A binder for this site on a plasmid stabilization protein from the Microgenomates group faces a surface crowded with positive charge. Lysines and arginines project from helices, strands and loops, with tyrosines and isoleucines among them. Burying such a surface means stripping water from charged groups, a cost that new contacts must repay.

The target sequence: MTYQIFYVESVLEDIQRLDNVTKKRLKKKIEIYIKNPLRYASKLISPSLGTYRWRIGNYRVVFDLKDKQVIILKIKHRREIYR

The starting antibody Fv: VH: EVKLHQSGAELVNPGASVKISCKAPGYTFTDYETEWVKQRPGHGLEWIGEIDPEDGKTNYNEKFKDKATFTADTSSNTAYMQLSSLTSDDSAVYYCAKPVFEYWGQGTTVTVSS VL: DIELTQSPSSMYASLGERVTITCKASQDVEYELNWFQQKPGKSPKTLIYHTDNLEDGVPSRFSGSGSGQDYSLIISSLEFEDMGIYYCLQFFDNPWTFGGGTKLELK

Predicted complex (target, then binder):
């Protein structure tokens, strides 16, 4: 059984602001990683922000994993840490 | 188990160029970047950079940006690294790998003659 | 560049001994650290990915731990086949960098 993916609403809004090339790359990598989510994931130091993180180019995808569900909580460019 | 196959050893003259191939028959080539790593005898490992074969985007270690050039041919599932203006410091074993180093190629030895 | 300092640079150990190799990063690498083993004439082989996950086919005597700047590879009971050179790698920030290696030899 494959994992189901869910996006919180704020993430869907942030994705809409990305250029089309970036959206396509993120979508493709997320679809690859969802087949084995923990293989490519780092643990986060602060679990209140989310449990795991994928690295996709210059982007970081923060998610929780629960009962074969991947819940995408945040997608940020690494430079946006200062904002 | 080898998921990446590299071209054979090279003996080359100083100032020449060499092109190393890395074929990925064991996984979907366009799904993953190809990493390139240099190992000199007794000097450990250095990351050279990577290429995303889907869109051709490259990311070079600044140290190697004037030395290495990456290309990829999606029709043959093969990544390439060209090393230019070869010197004795370029004599090394070069590896390709699948990120984050899940699979390594067998290595390609480049020897720059003196 | 993030510098990784491995300790020790070389060591001798006896069969059955617990071996600990450390990797200290010049800044927090947030668990984005792998461990590799390289035997003479062979490609590196991944042992541990993302700090503490054992790669498939790697014996359970290998383990990893750490956080922040401080990471360790542990061999709980050394076997003859464990001789070789061990490397850590951070992939937190570009350029990705390797530690200098730890040569492990049988006493």
């Amino acid at each position: 059984m494959t994992y189901q993916i869910f996006y919180v609403e704020s993430v869907l809004e942030d994705i809409q602001r990305l250029d089309n090339v970036t959206k396509k790359r993120l979508k493709k990598k997320i679809e690859i990683y969802i087949k084995n989510p923990l293989r490519y994931a780092s643990k986060l130091i602060s679990p209140s922000l989310g449990t795991y993180r994928w690295r996709i180019g210059n982007y970081r995808v923060v998610f929780d994993l629960k009962d074969k569900q991947v819940i995408i909580l945040k997608i940020k460019h690494r430079r946006e840490i200062y904002r | 188990e080898v998921k990446l196959h590299q071209s054979g050893a090279e003996l080359v003259n100083p100032g020449a160029s060499v092109k190393i191939s890395c074929k990925a028959p064991g996984y979907t080539f366009t799904d993953y970047e190809t990493e390139w790593v240099k190992q000199r005898p007794g000097h450990g490992l250095e990351w050279i950079g990577e290429i995303d074969p889907e869109d051709g985007k490259t990311n070079y270690n600044e140290k190697f940006k004037d030395k290495a050039t990456f290309t990829a041919d999606t029709s043959s599932n093969t990544a390439y690294m060209q090393l230019s203006s070869l010197t004795s410091d370029d004599s090394a074993v070069y590896y390709c790998a699948k990120p984050v180093f899940e699979y390594w190629g067998q290595g390609t030895t480049v020897t720059v003659s003196s | 560049d993030i510098e990784l300092t491995q300790s020790p640079s070389s060591m001798y150990a006896s069969l059955g001994e617990r071996v600990t190799i450390t990797c200290k990063a010049s800044q927090d690498v947030e668990y984005e650290l792998n461990w590799f083993q390289q035997k003479p004439g062979k490609s590196p082989k991944t042992l541990i990915y993302h700090t503490d996950n054992l790669e498939d086919g790697v014996p359970s005597r290998f383990s990893g731990s750490g956080s922040g700047q401080d990471y360790s590879l542990i061999i709980s009971s050394l076997e003859f086949e464990d001789m070789g050179i061990y490397y850590c790698l951070q992939f937190f920030d570009n350029p990705w960098t390797f530690g200098g290696g730890t040569k492990l030899e049988l006493k």

Heavy and light chain residues carry the prefixes H: and L:, target residues carry none, and numbering is sequential along each chain. All structures and effects are computed, by comparing predicted interfaces, and none is measured. Each mutant is made from and compared with the reference, the best design up to that point.

## Mutant 1: CDR-H3 and CDR-L1

The first mutant is H:P99->R + L:Y31->R + L:E32->D. H:P99 has no steady contact, L:Y31 lies against K43 and I45, and L:E32 hydrogen-bonds to S42 and forms salt bridges with R53 and R55. Predicted affinity rises, and this mutant becomes the reference.

H:R99 hydrogen-bonds to Y33 and the R55 backbone, despite the nearby charge of R55. L:R31 retains I45 and bonds to S42 through its own backbone, while L:D32 keeps S42 and R53. The added hydrogen bonds may help, but the three effects cannot be separated here.

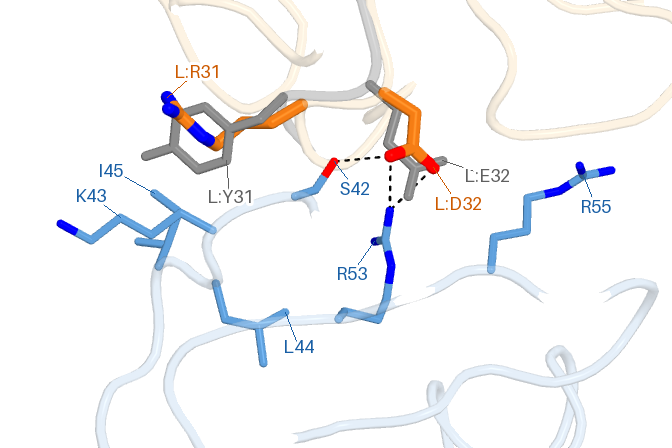
L:Y31->R + L:E32->D near S42, K43, I45, R53 and R55, with old side chains gray, new ones orange and target residues blue. Only one of the repeated predictions is pictured each time, with dashes for its possible hydrogen bonds; some don't hold up in repeat predictions, and the text doesn't count them.

## Mutant 2: a framework tyrosine

L:Y49->E replaces a ring resting on R39. The modelled interaction gets much weaker, and no reliable pose emerges. R39 already has two acidic partners, so it may gain more from an aromatic face than from a third.

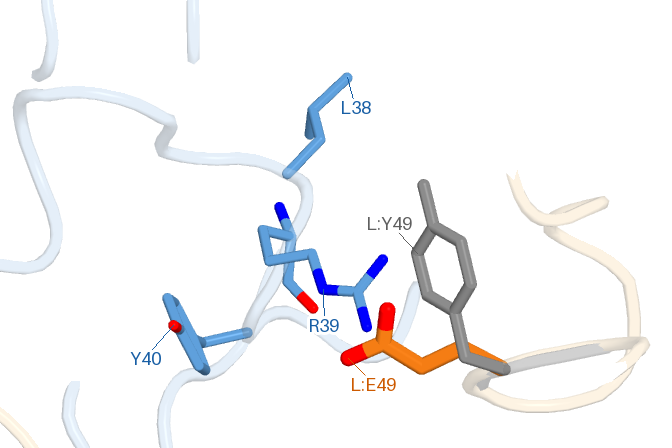
L:Y49->E near R39 and Y40, laid onto the reference pose.

## Mutant 3: CDR-H2 and CDR-L2

In H:D52->Q + H:D55->W + L:H50->W, both aspartates pair with R25, H:D52 also pairs with K29, and the histidine contacts Y40, A41 and S42. Predicted affinity falls sharply, leaving the binding geometry uncertain. Lost charge and added bulk are both plausible causes.

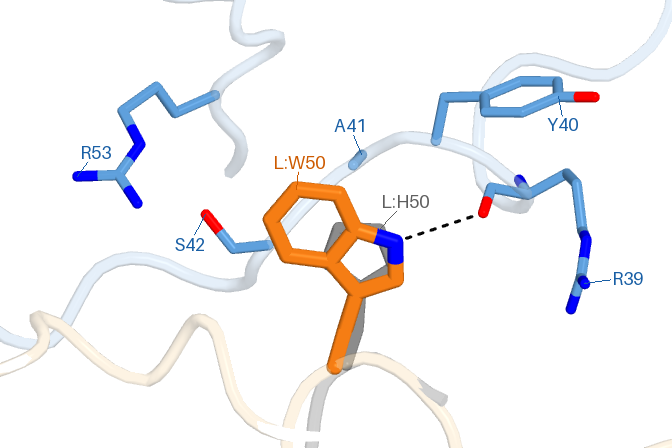
L:H50->W near Y40, A41 and S42.

## Mutant 4: tyrosine in CDR-L3

L:D93->Y removes a salt bridge to R78. Predicted affinity is essentially unchanged, and the reference stands. The tyrosine settles against Y82 and L:F92 meets R53, so packing may compensate for the lost ion pair.

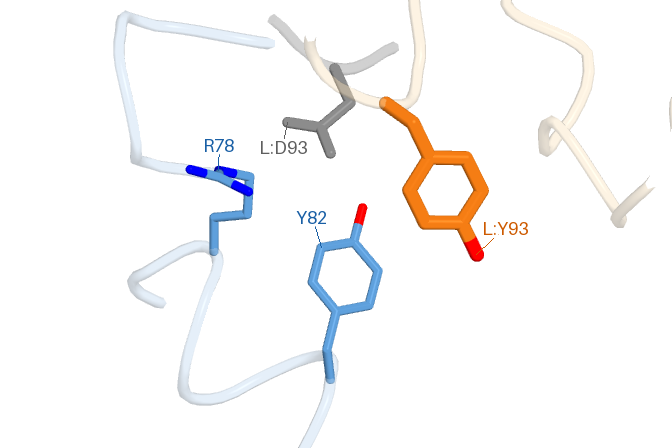
L:D93->Y beside R78 and Y82.

## Mutant 5: three loops

H:R99->P + L:E55->D + L:D93->S alters the residue bonded to Y33 and R55, and the acids paired with R39 and R78, respectively. The modelled interaction holds about level, and nothing is carried forward.

The proline has no steady partner, L:D55 keeps R39, and L:S93 only grazes R78. New heavy chain contacts with K28 may offset these and other losses.

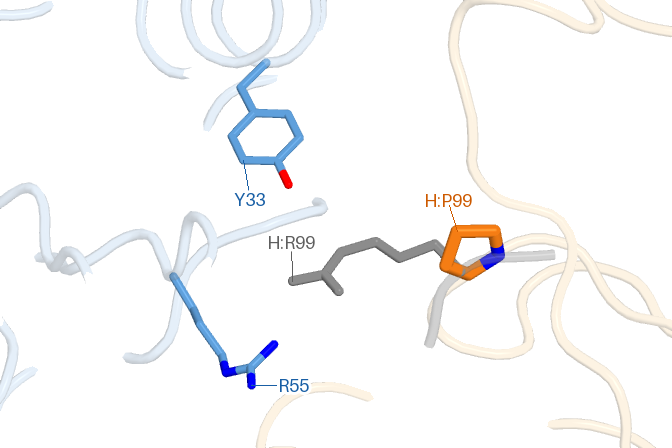
H:R99->P near Y33 and R55.

## Mutant 6: isoleucine in CDR-L1

L:D32->I takes away a hydrogen bond to S42 and a salt bridge to R53. This is a far poorer predicted binder, with no dependable pose. A hydrocarbon side chain would probably leave both polar groups unsatisfied.

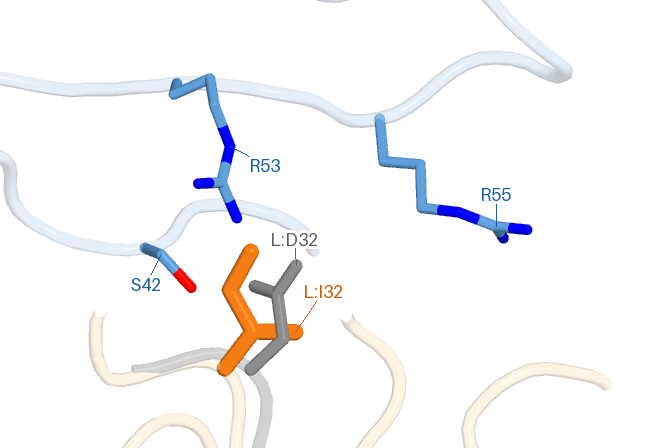
L:D32->I near S42, R53 and R55, laid onto the reference pose.

## Mutant 7: serine in CDR-L3

L:D93->S now removes the R78 salt bridge on its own. Predicted affinity decreases steeply, and the binder cannot be placed with confidence. Serine offers neither aspartate's charge nor tyrosine's packing surface, which may explain the loss. Mutant 5 tolerates the same replacement, however, so its effect appears to depend on context.

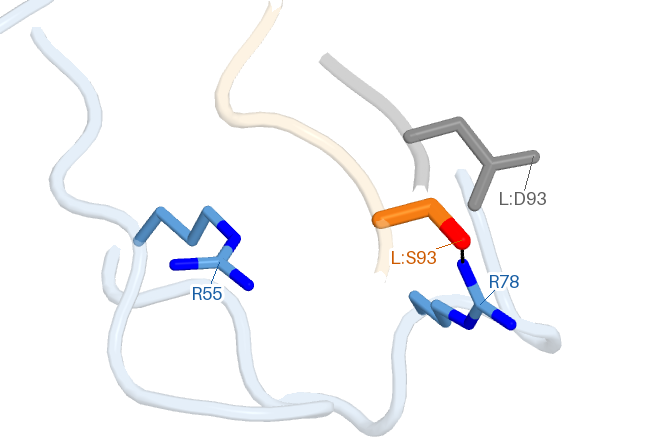
L:D93->S near R55 and R78.

## Mutant 8: proline in CDR-H3

H:E102->P replaces a glutamate that both lies against R39 and pairs with its charge. Predicted affinity scarcely moves, and the reference is retained. Proline still touches R39, while H:V100 gains a backbone hydrogen bond to R39 and contact with Y40, possibly making up for the salt bridge.

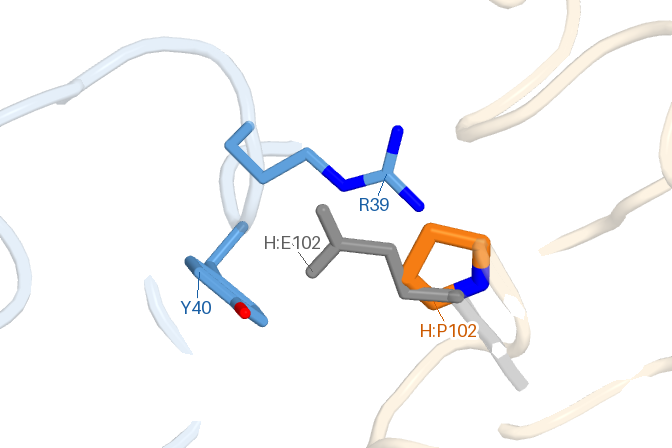
H:E102->P beside R39 and Y40.

## Mutant 9: tryptophan in CDR-H2

H:K57->W changes a lysine lying against R25. The modelled interaction gets much stronger, making this the new reference.

The indole contacts both R25 and G57. Elsewhere, H:R99 reaches Y40 and L:H50 gains a bond to the S42 backbone. The likely benefit is twofold: a positive charge beside R25 disappears, and a broad ring covers the arginine and the glycine.

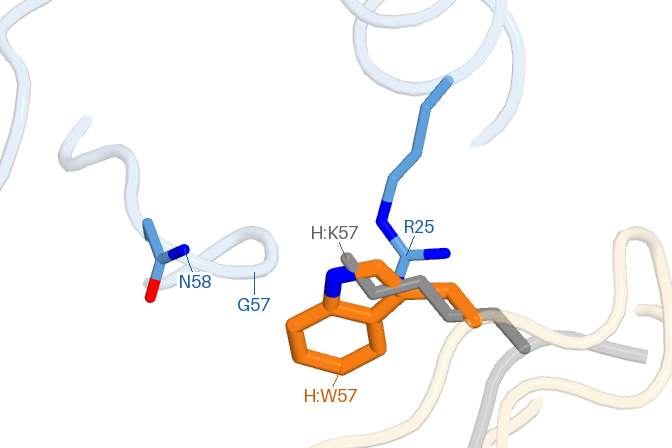
H:K57->W with R25, G57 and N58.

## Mutant 10: tryptophan in CDR-L2

L:H50->W replaces a histidine that fits against Y40, A41 and S42, hydrogen-bonding to S42 and to the backbone of A41 and S42. Predicted affinity falls a long way. Tryptophan touches the same residues but makes none of these bonds, and L:R31 loses its bond to S42. This loop seems to need precisely placed polar atoms.

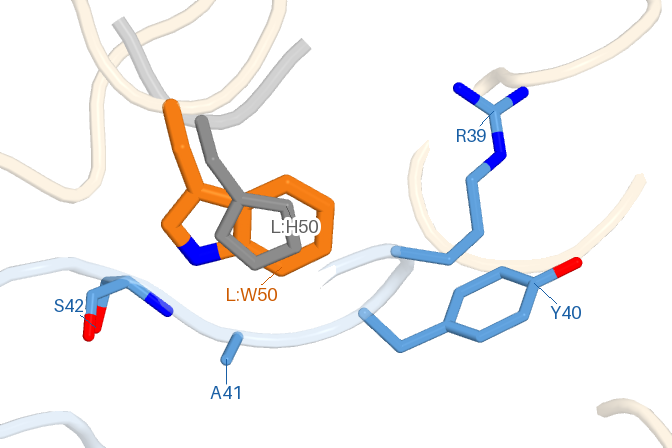
L:H50->W against Y40, A41 and S42.

## Mutant 11: revisiting H:99

H:R99->P alone removes contacts with Y33, Y40 and the R55 backbone. The result is a poorer predicted binder. Proline again finds no steady partner, suggesting that arginine's reach and hydrogen bonds outweigh its charge here, although the cost of losing it is not apparent in mutant 5.

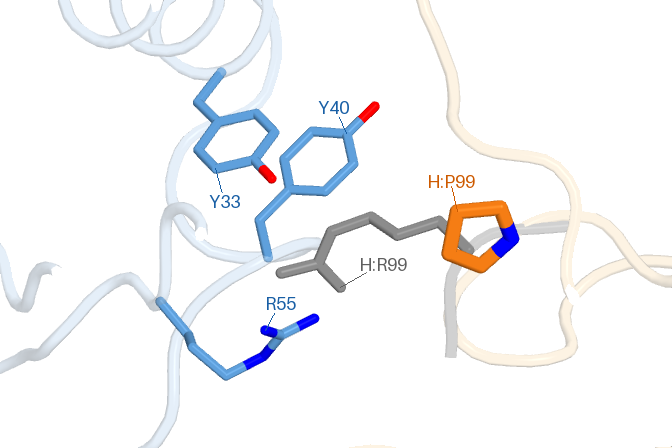
H:R99->P near Y33, Y40 and R55.

## Mutant 12: alanine in CDR-H3

H:E102->A shortens the side chain that lies along R39 and pairs with it. Predicted affinity decreases greatly. Alanine hardly reaches R39 and shows none of the compensating contacts seen with proline in the earlier reference, so the loss probably involves packing as well as charge.

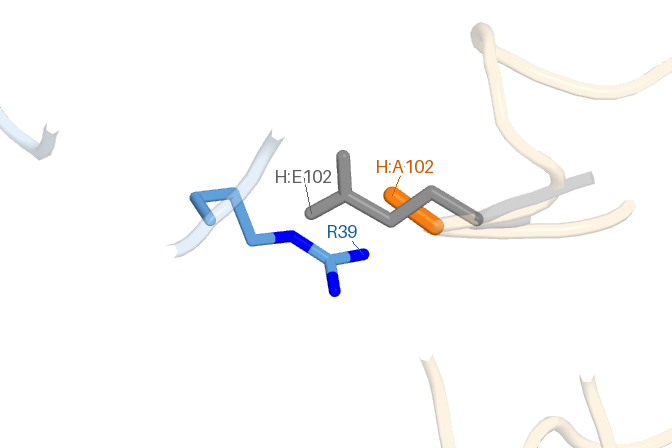
H:E102->A beside R39.

## Mutant 13: phenylalanine in CDR-L1

L:L33->F changes a residue with no steady target contact. Predicted affinity increases, and the mutant becomes the reference. Phenylalanine makes no steady contact either, so the contacts do not explain the gain; an indirect effect on loop shape is possible.

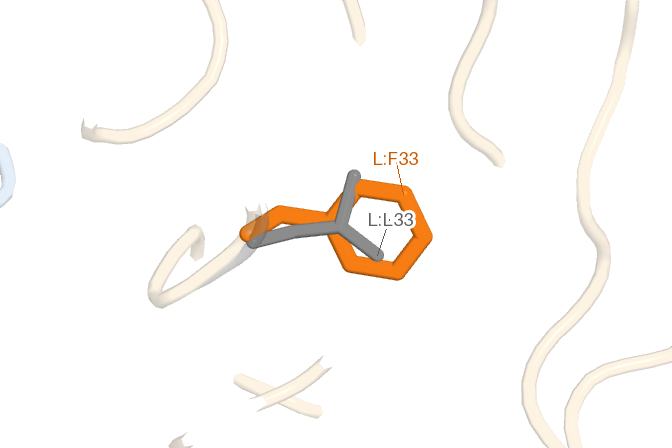
L:L33->F, with no target residue close enough to be drawn.

## Mutant 14: arginine in CDR-H1

H:E33->R reverses the charge of a residue paired with K29. The modelled interaction gets far weaker, and no trustworthy pose remains. Repulsion from K29 and nearby R25 is the likely cause.

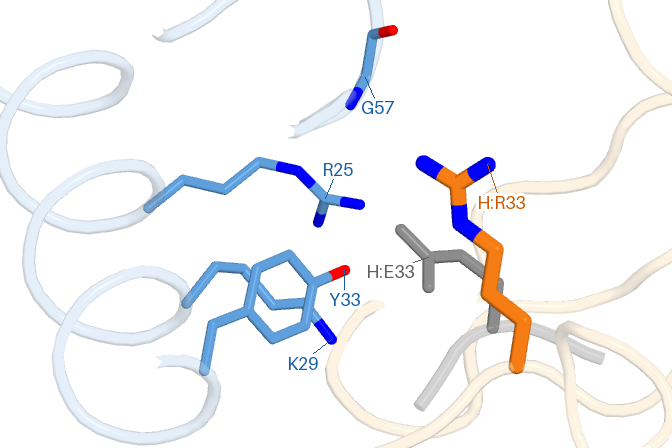
H:E33->R near R25, K29, Y33 and G57.

## Mutant 15: small polar side chains

H:D55->S + H:R99->S + L:F91->N alters the contacts with R25, with Y33 and Y40, and with R55, respectively. Predicted affinity falls heavily.

H:S55 only brushes R25, and H:S99 and L:N91 scarcely reach R55. New salt bridges from H:E33 to R25 and H:E50 to R55 evidently do not compensate, though no single replacement can be blamed.

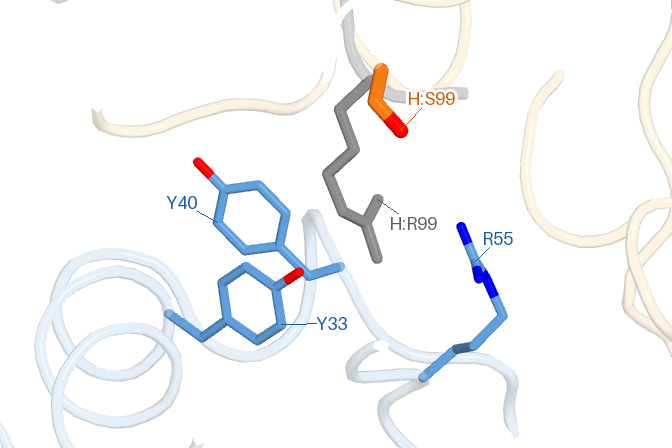
H:R99->S near Y33, Y40 and R55.

## Mutant 16: threonine in CDR-L2

L:E55->T removes one of the salt bridges to R39. The mutant is about as good a predicted binder as the reference, which stays. Threonine makes no steady contact, but L:Y49 and H:E102 presumably engage R39 well enough.

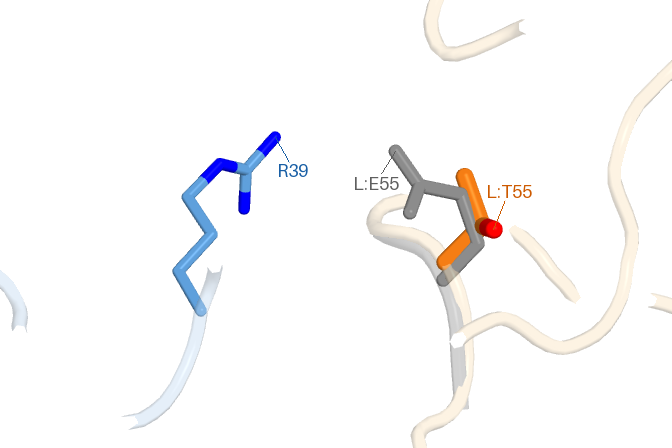
L:E55->T near R39.

## Mutant 17: phenylalanine in CDR-L2

L:H50->F replaces the histidine that touches Y40 and bonds to A41 and S42. Predicted affinity decreases. Like tryptophan, phenylalanine preserves the packing and loses the hydrogen bonds. Since a ring much nearer histidine's size also falls short, bulk alone is unlikely to be the reason.

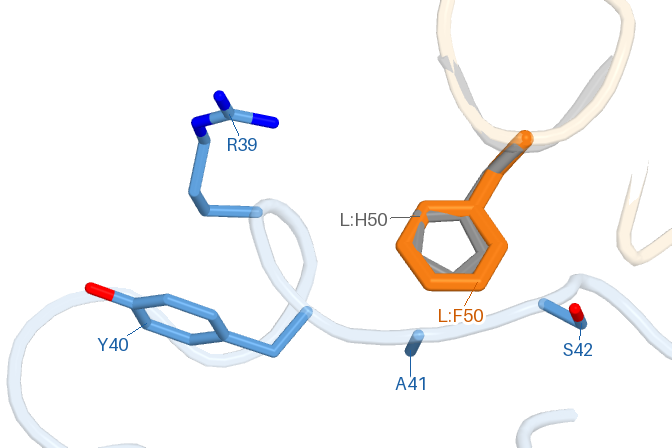
L:H50->F against Y40, A41 and S42.

## What the predictions favor

The best design is mutant 13, which carries H:K57->W + H:P99->R + L:Y31->R + L:E32->D + L:L33->F. It is a far better predicted binder than the start, with a confidently modelled interface.

Its sequence: VH: EVKLHQSGAELVNPGASVKISCKAPGYTFTDYETEWVKQRPGHGLEWIGEIDPEDGWTNYNEKFKDKATFTADTSSNTAYMQLSSLTSDDSAVYYCAKRVFEYWGQGTTVTVSS VL: DIELTQSPSSMYASLGERVTITCKASQDVERDFNWFQQKPGKSPKTLIYHTDNLEDGVPSRFSGSGSGQDYSLIISSLEFEDMGIYYCLQFFDNPWTFGGGTKLELK

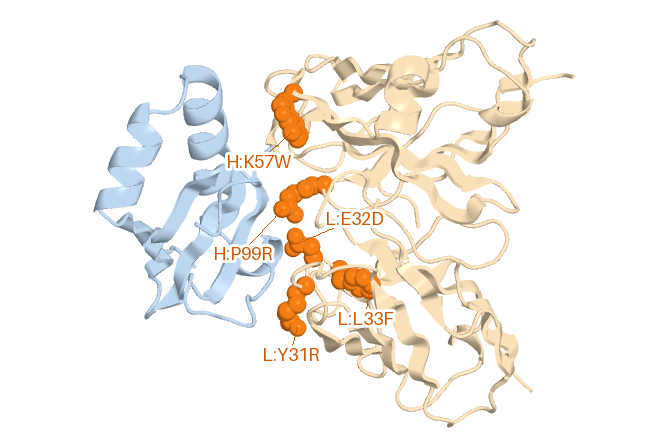
The final complex, with the target pale blue, the binder pale orange and side chains that differ from the start as orange spheres.

The predictions favor acids at H:33, facing K29, and L:32, facing S42 and R53. They favor aromatic rings against arginines, with tryptophan at H:57 over R25 and G57 and tyrosine at L:49 on R39. The A41–S42 loop prefers the hydrogen bonds of L:H50, and arginine at H:99 usefully reaches Y33 and Y40. Phenylalanine at L:33 is favored without direct contact.

H:102 and L:93 are best given either an acid or a side chain that supplies alternative packing, as proline and tyrosine respectively do, whereas the acid at L:55 is dispensable. The changes to avoid are alanine at H:102, serine alone at L:93, a positive charge facing K29, a hydrocarbon at L:32, an acid at L:49, and rings at L:50 that cannot reproduce histidine's hydrogen bonds.